Designing a minibinder against a Methylopila DUF2199 protein

The target was the DUF2199 domain-containing protein from Methylopila.

Target sequence, possibly one domain of the protein: MRELTSDRGRAMALYRWACACCGEAHDELPTCWGSPSPFDLLPEGERERRAIFNRDTGILDDNTFFVRGGIYIPIHGMDEPLAWDVWVSLSEESWNAMAETWDDPDRHETTGPFFGWLQSSLPYAEETRGLKTRVHIQPPGQIPWIEVEPTAHPLAVEQEFGVTVERVAEIAARFLAH

Starting binder sequence: MSLEEKIREFLKERLDEEDFRNLFNAVKLIFEKYLDKDKERLRKLVENFLKQDGLPIEEFWEAVGNV

Modelled complex:
């Protein structure tokens, strides 16, 4: 089992670990986790009335603009990062610039980085929604990578300094328990 | 054929069920909000969402009619 899947599947590291949830040993460690979109969190009838969206972008109430992106956190001793698949809000001007260049082959050289606010609630002791970010546009076919402002918030600390593999296994055990 | 029916037919031919529902609703809302108010904004938004799903923009306008 040497294969690692992209986040269309799931990113996995070749690492043997014991799951605290089930007590069983595993030979692969999940390193990438998704989160609900702002649109998934709306009541069913409200979504259809209030949201204009697709897989990667959207607009809520004509005044809040979103893009899906990835937060990548180094894992000490591993090539693969811990990755959070998240949603970030942008100004209308930034969102329009991103959308208008969506299929430009050199967009990553000409567009961004943009200021944005993290809108995904991730499993940290302090709330992650509202954290300030920079949104770095990537080549076509790749979602933006998201840089969290370096504050004392645990997510920001983890992104700046990395995490242990034990921390990543703790996250995996927590999600697999659900 | 009505405008809504033209949009539905174009998208349904080219998308799976989930992508169709989302994009059809999005395009409908864009037309409802901007057709009589800001045709430039309407065109830009529709084209931005079409290109994100890899849909042919020129063919879309040919099928539903330019604004």
């Amino acid at each position: 089992m040497r294969e690692l899947t992209s986040d269309r599947g799931r990113a996995m590291a070749l690492y043997r670990w014991a799951c605290a949830c089930c007590g069983e040993a595993h030979d692969e460690l999940p390193t990438c986790w998704g989160s609900p979109s702002p649109f998934d969190l709306l009541p069913e009838g409200e979504r259809e009335r209030r949201a204009i969206f697709n897989r990667d972008t959207g607009i809520l109430d004509d005044n809040t603009f979103f893009v899906r992106g990835g937060i990548y956190i180094p894992i000490h001793g591993m090539d693969e990062p811990l990755a959070w698949d998240v949603w970030v809000s942008l100004s209308e001007e930034s969102w329009n610039a991103m959308a208008e260049t969506w299929d430009d082959p050199d967009r990553h050289e000409t567009t961004g980085p943009f200021f944005g606010w993290l809108q995904s609630s991730l499993p940290y002791a302090e709330e992650t929604r509202g954290l300030k970010t920079r949104v770095h546009i990537q080549p076509p076919g790749q979602i933006p990578w998201i840089e969290v402002e370096p504050t004392a918030h645990p997510l920001a600390v983890e992104q700046e300094f990395g995490v242990t593999v034990e921390r990543v296994a703790e996250i995996a055990a927590r999600f697999l328990a659900h | 054929m009505s405008l809504e029916e033209k949009i539905r037919e174009f998208l349904k031919e080219r998308l799976d069920e989930e992508d169709f529902r989302n994009l059809f609703n999005a395009v409908k809302l864009i037309f409802e909000k901007y057709l009589d108010k800001d045709k430039e904004r309407l065109r830009k938004l529709v084209e931005n969402f079409l290109k994100q799903d890899g849909l042919p923009i020129e063919e879309f306008w040919e099928a539903v009619g330019n604004v």

All structures and binding effects described here came from computation, not from experiment.

Round 1 made the change Lys33Phe in helix 2 of the starting binder, which served as the first template. Lys33 had rested against the target's Asp62 and formed a salt bridge with it. Note that Lys33Phe was predicted to weaken affinity greatly. The variant could not be placed on the target with confidence. A phenyl ring cannot pair with a carboxylate, so the lost charge was a likely cause, and Lys33 stayed.

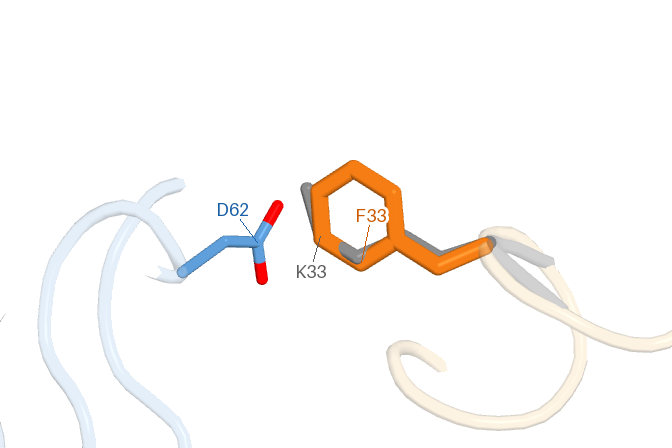
Lys33Phe near the target's Asp62, with the variant laid onto the template's pose, the old side chain in gray, the new one in orange and the target residue in blue. Only one of the repeated predictions is pictured each time, with dashes for its possible hydrogen bonds; the description keeps to bonds found in a majority of the models.

Round 2 tried Ala26Thr in helix 2, where the alanine's methyl group had sat against the target's Ile52. Carrying Ala26Thr, the binder was expected to attach less firmly, and the change was dropped. No reliable bound arrangement emerged. Threonine branches close to the backbone and suits a helix less well than alanine, so either crowding or a less stable helix may have been responsible.

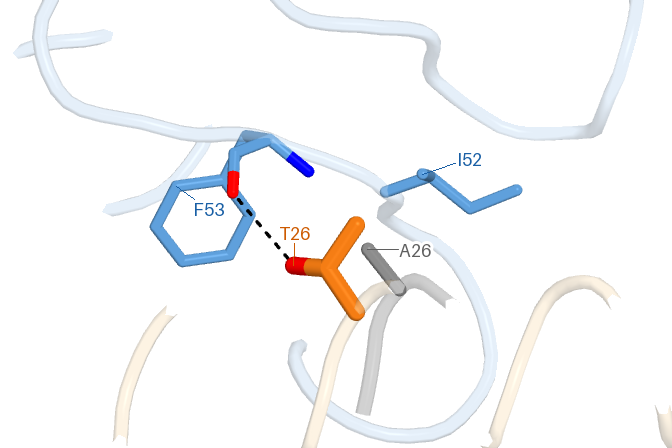
Ala26Thr beside the target's Ile52 and Phe53.

Round 3 introduced Asp19Ala, at a helix 2 position with no lasting contact with the target. It seemed that Asp19Ala left predicted affinity lower, so it was not kept. Ala19 made no steady contact either, but the binder's Ala26 lost the target's Ile52, and its Lys51 lost the target's Trp102 and Asp103. This suggested an indirect effect on how the binder sat.

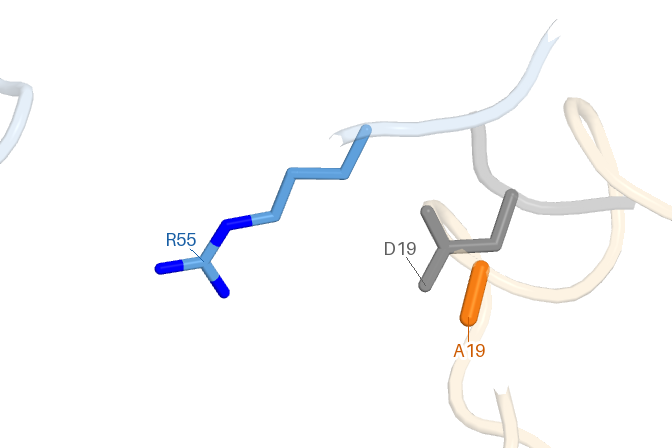
Asp19Ala with the target's Arg55.

Round 4 combined a helix 2 change with a loop change, Leu23Ala/Lys37Arg. Neither original residue had engaged the target steadily. The pair improved computed affinity, and this variant became the template. The new residues also lacked steady contacts in this model, and the binder's Ala26 lost its packing against the target's Ile52. The contacts did not explain the gain, and neither change could be credited alone.

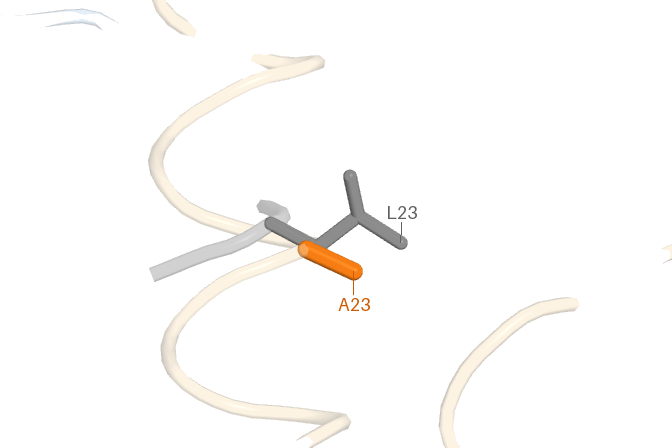
Leu23Ala, with no target residue near enough to be drawn.

Round 5 tested Ile30Trp/Phe49Leu. Ile30 in helix 2 had leaned on the target's Ile52, while Phe49 in helix 3 had covered the target's Ile52, Phe53, Asn54 and Trp95. With both changes, the binder was predicted to attach far less firmly, and the template was unchanged. The model gave no trustworthy placement. Enlarging one hydrophobic side chain while shrinking another may have spoiled the fit around Ile52, though their effects could not be separated.

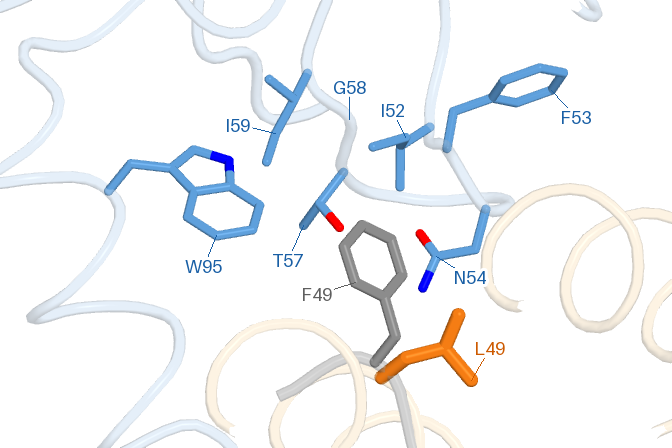
Phe49Leu, laid onto the template's pose, among target residues including Ile52, Phe53, Asn54 and Trp95.

Round 6 made Asp53Tyr in helix 3, where the aspartate had had no regular partner on the target. Asp53Tyr appeared to leave modelled affinity much lower and was discarded. The tyrosine did form a hydrogen bond to the target's Asn54, so the contacts offered no clear reason for the loss. An added hydrogen bond was no guarantee of a better design.

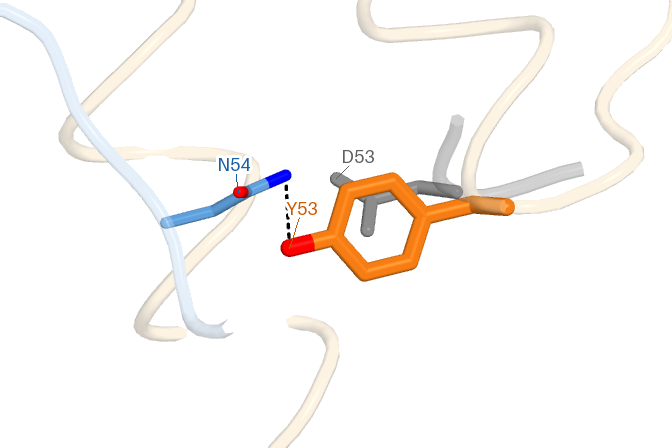
Asp53Tyr next to the target's Asn54.

Round 7 tried Asn22Glu in helix 2. In the template, Asn22 only grazed the target's Phe53 and Asn54. Note that Asn22Glu weakened predicted affinity, so the asparagine remained. Glu22 lay against the target's Asn54 and Arg55 and hydrogen-bonded to the Arg55 backbone. Meanwhile, packing was lost between binder Lys33 and target Asp62, and between binder Phe49 and target Trp95. Those losses may have outweighed the local gains on this template.

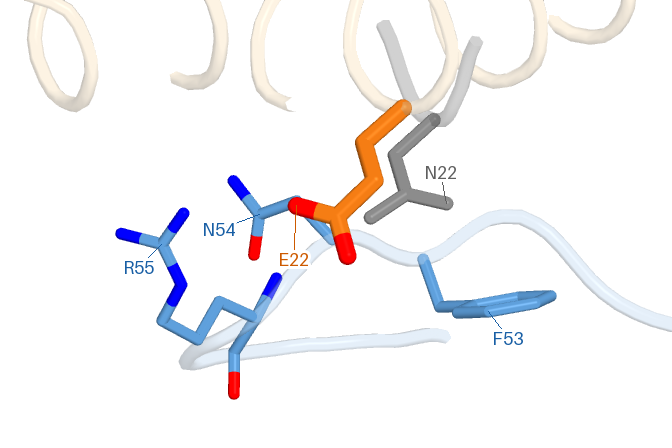
Asn22Glu with the target's Phe53, Asn54 and Arg55.

Round 8 introduced Lys44Phe in helix 3. The lysine had touched the target's Asn96 and made a salt bridge with its Glu100. Carrying Lys44Phe, the binder was expected to attach more firmly, and it became the new template. Phe44 lay against both Asn96 and Glu100. The binder's Arg41 gained a hydrogen bond to Asn96, and its Asn22 and Ala26 settled against the target's Phe53 and Ile52 respectively, although its Lys51 lost a hydrogen bond to the Glu100 backbone. A ring covering the target's helix was plausibly worth more than the salt bridge, since water competes strongly for exposed charges.

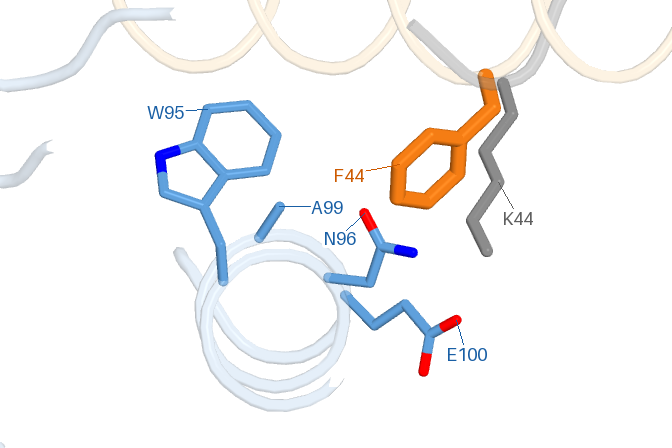
Lys44Phe beside the target's Trp95, Asn96, Ala99 and Glu100.

Round 9 repeated Asn22Glu on the new template, in which Asn22 rested on the target's Phe53. It seemed that the change left predicted affinity about where it was, and it was not adopted. Glu22 again met the target's Asn54 and bonded to the Arg55 backbone, while the binder's Ala26, Phe49 and Lys51 lost the target's Ile52, Trp95 and Trp102 respectively. On both templates, glutamate apparently traded existing contacts for new ones without a net benefit.

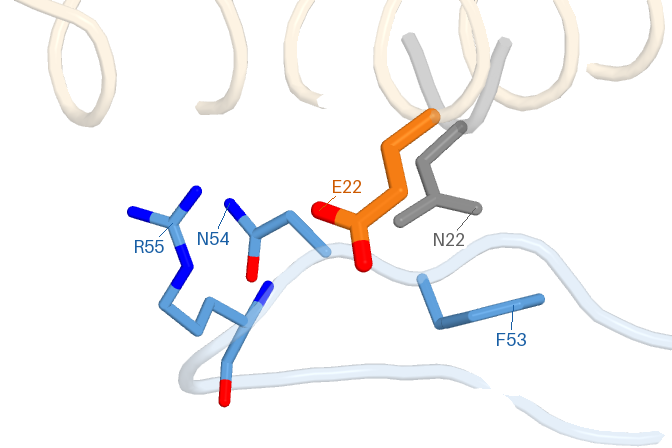
Asn22Glu near the target's Phe53, Asn54 and Arg55.

Round 10 made Asn48Phe in helix 3, where the asparagine had packed only against the target's Ala99. This change improved computed affinity and was carried into the template. Phe48 kept Ala99 and also reached the target's Thr57, Trp95 and Trp102. Elsewhere, the binder's Asn22, Ala26 and Phe49 loosened from the target's Phe53, Ile52 and Trp95 respectively. The ring probably filled a largely hydrophobic hollow that the small, polar asparagine had left open, more than repaying those losses.

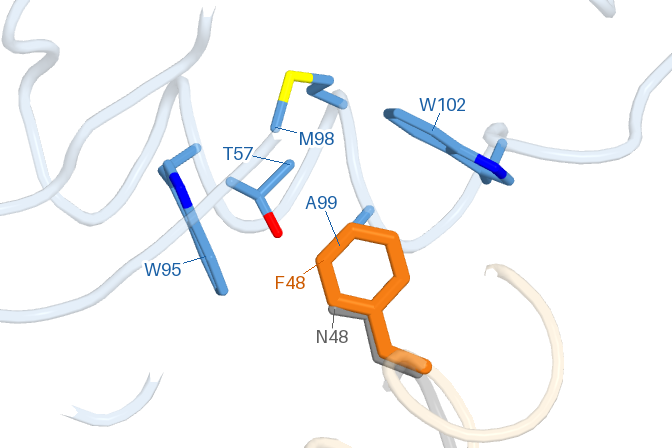
Asn48Phe among the target's Thr57, Trp95, Met98, Ala99 and Trp102.

Round 11 tested Ala26Ile/Leu45Gly. Ala26 in helix 2 by then merely brushed the target's Ile52 and Phe53, whereas Leu45 in helix 3 sat against the target's Ile59 and Trp95. Bearing this pair, the binder was predicted to hold far less firmly, and both changes were rejected. Its position on the target was uncertain. Glycine removes a hydrophobic side chain and loosens a helix, while isoleucine brings the same branching as the earlier threonine; either could have contributed.

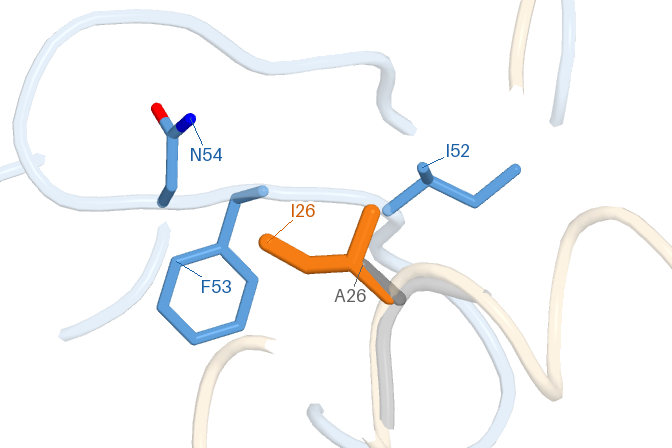
Ala26Ile, laid onto the template's pose, with the target's Ile52, Phe53 and Asn54.

Round 12 tried Phe48Met, replacing the helix 3 ring that touched the target's Thr57, Trp95, Ala99 and Trp102. Phe48Met appeared to leave modelled affinity lower, so phenylalanine stayed. Met48 retained only Ala99, just as the original asparagine had. Hydrophobic character alone seemed insufficient: the site probably needed a broad, rigid ring to reach both tryptophans.

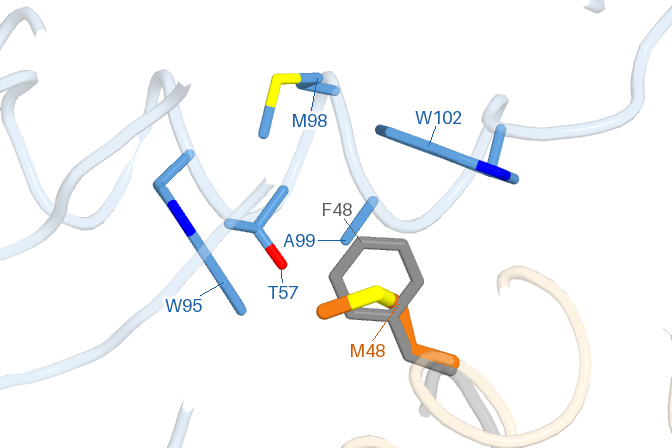
Phe48Met among the target's Thr57, Trp95, Met98, Ala99 and Trp102.

Round 13 introduced Asp36Glu at the end of helix 2, where the aspartate had made no persistent target contact. Note that Asp36Glu left predicted affinity essentially as it was, and the template kept Asp36. Glu36 likewise found no partner. That was consistent with a small extension, at unchanged charge, of a side chain outside the interface.

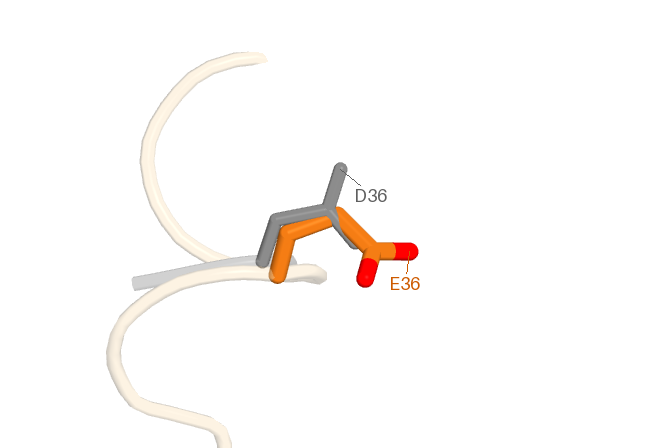
Asp36Glu, with no target residue close enough to show.

Round 14 joined two helix 3 changes, Arg41Ile/Phe49Leu. Arg41 had formed a salt bridge with the target's Glu92 and a hydrogen bond to its Asn96, and Phe49 had lain across the target's Ile52, Phe53 and Asn54. Carrying Arg41Ile/Phe49Leu, the binder was expected to attach much less firmly, and the variant was set aside. No dependable complex was obtained. Isoleucine cannot supply arginine's polar bonds, and leucine covers less surface than phenylalanine. Both were plausible causes, but Phe49Leu had again come with a companion, so its own cost was unknown.

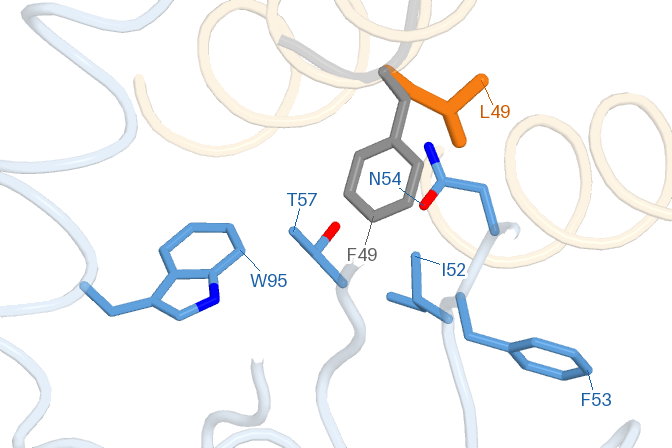
Phe49Leu with the target's Ile52, Phe53, Asn54, Thr57 and Trp95.

Round 15 made Gln52Tyr in helix 3. The glutamine had hydrogen-bonded to the target's Asn54 and Thr57 and rested against its Trp102. It seemed that Gln52Tyr left computed affinity roughly unchanged, and Gln52 was retained. Tyr52 contacted the target's Asn54, Asp56 and Trp102, with a hydrogen bond to Asp56. The binder's Glu18 gained a salt bridge to the target's Arg55, and its Lys51 exchanged packing against Trp102 for hydrogen bonds to the target's backbone at Ala99 and Glu100. One polar network had apparently replaced another of similar worth.

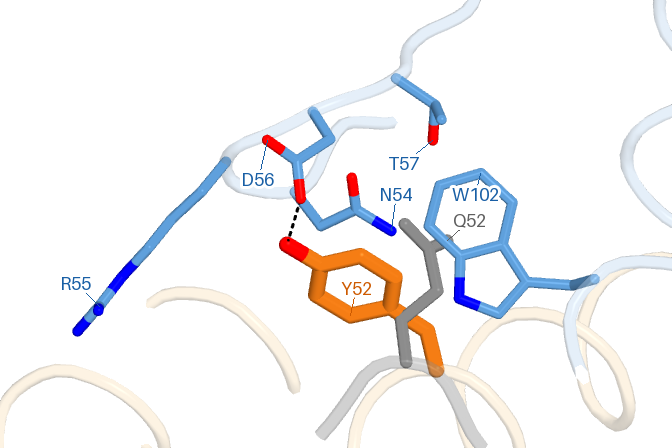
Gln52Tyr near the target's Asn54, Arg55, Asp56, Thr57 and Trp102.

Round 16 tested Ala26Gly/Arg41Ile. Ala26 in helix 2 had lightly touched the target's Ile52 and Phe53, and Arg41 in helix 3 had bonded to the target's Glu92 and Asn96. The pair sharply weakened predicted affinity and was not kept. Gly26 just skimmed Ile52, and Ile41 made no steady contact. The binder's Asn22 and Asn25 picked up the target's Phe53 and Glu48 respectively, but its Leu29, Tyr34 and Phe44 lost the target's Ala51, Asp62 and Asn96. Losing arginine's bonds was a likely factor, although glycine might also have destabilized helix 2.

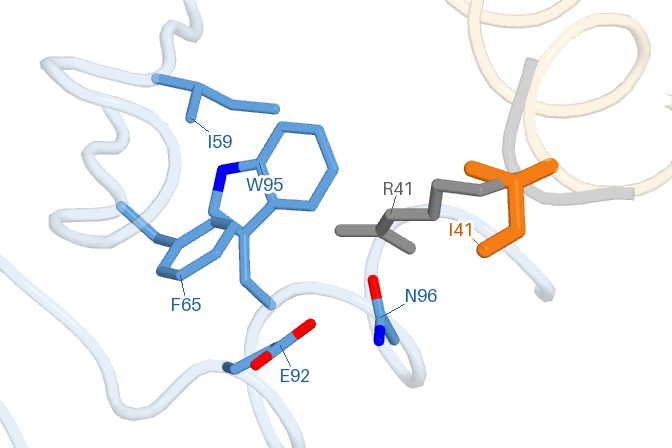
Arg41Ile with the target's Ile59, Phe65, Glu92, Trp95 and Asn96.

Round 17 tried Arg41Lys/Phe48Asp in helix 3. Arg41 had engaged the target's Glu92 and Asn96, and Phe48 its Thr57, Trp95, Ala99 and Trp102. With these changes, the binder was predicted to attach far less firmly, so the template stood. Lys41 preserved both the salt bridge and the hydrogen bond. Asp48 gave up the ring's packing for hydrogen bonds to the target's Asn54 and Trp102, and the binder's Lys51 lost Trp102. The contacts pointed toward position 48, though this pair alone could not establish that.

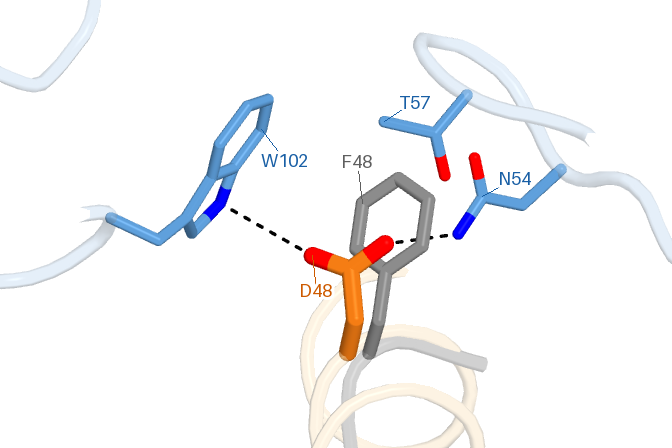
Phe48Asp near the target's Asn54, Thr57 and Trp102, with the template laid onto the new pose.

Round 18 made Phe48Asp by itself, replacing the same ring between the target's Thr57, Trp95, Ala99 and Trp102. Phe48Asp appeared to leave modelled affinity far lower, and it was rejected. Asp48 hydrogen-bonded to the target's Asn54, which the binder's Gln52 now also lay against, while the binder's Leu29 and Lys51 lost the target's Arg49 and Trp102 respectively. This change was therefore enough for a large predicted loss, probably because a short, charged side chain left the hollow unfilled and was costly to remove from water.

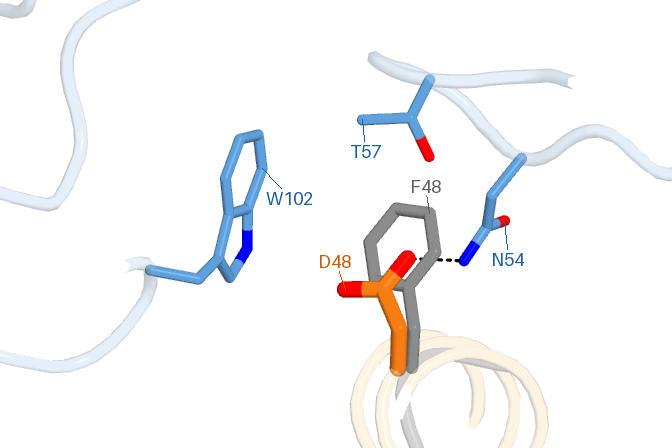
Phe48Asp alone, with the target's Asn54, Thr57 and Trp102 and the template laid onto the new pose.

The best design overall was the template from round 10, carrying Leu23Ala/Lys37Arg/Lys44Phe/Asn48Phe. It was predicted to bind far better than the starting binder, with a confidently modelled interface.

Final binder sequence: MSLEEKIREFLKERLDEEDFRNAFNAVKLIFEKYLDRDKERLRFLVEFFLKQDGLPIEEFWEAVGNV

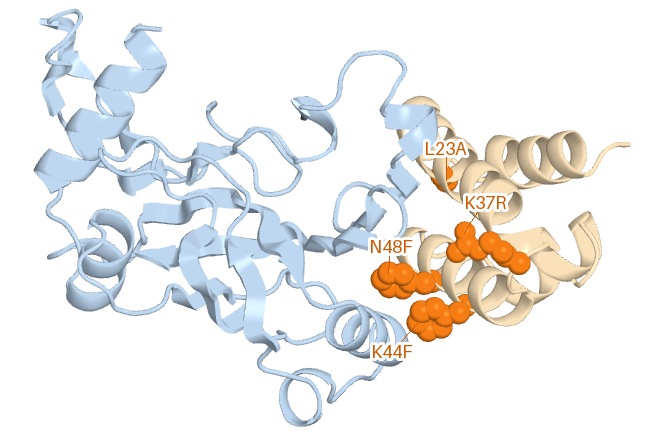
The whole final complex, with the target in pale blue, the binder in pale orange and the side chains that differ from the start as orange spheres.

Taken together, the predictions favored a hydrophobic, aromatic face on the binder's helix 3. Position 48 gave the clearest lesson: phenylalanine, reaching the target's Trp95 and Trp102, outperformed asparagine, methionine and aspartate. At binder position 44, phenylalanine was preferred to lysine over the target's Asn96, Ala99 and Glu100. The binder's Leu45 covered the target's Ile59 and Trp95, and its Leu29, Ile30 and Phe49 gathered around the target's Ile52, although none of these was changed alone.

Around that core, the predictions favored positive and hydrogen-bonding side chains. In the final model, the binder's Lys33 and Arg37 formed salt bridges with the target's Asp62, to which binder Tyr34 added a hydrogen bond. Binder Arg41 engaged the target's Glu92 and Asn96. Binder Lys51 and Gln52 lay against the target's Trp102, with Gln52 also bonding to its Asn54 and Thr57; tyrosine served about equally well in place of that glutamine.

The predictions disfavored replacing the binder's Lys33 with phenylalanine, removing the ring at position 48, and the changes Ala26Thr, Asp19Ala and Asp53Tyr, the last two even though the aspartates had no steady target contact. Glutamate at binder position 22 brought no benefit. Every pair that put glycine into a helix, shrank Phe49 or removed the charge at position 41 fared far worse.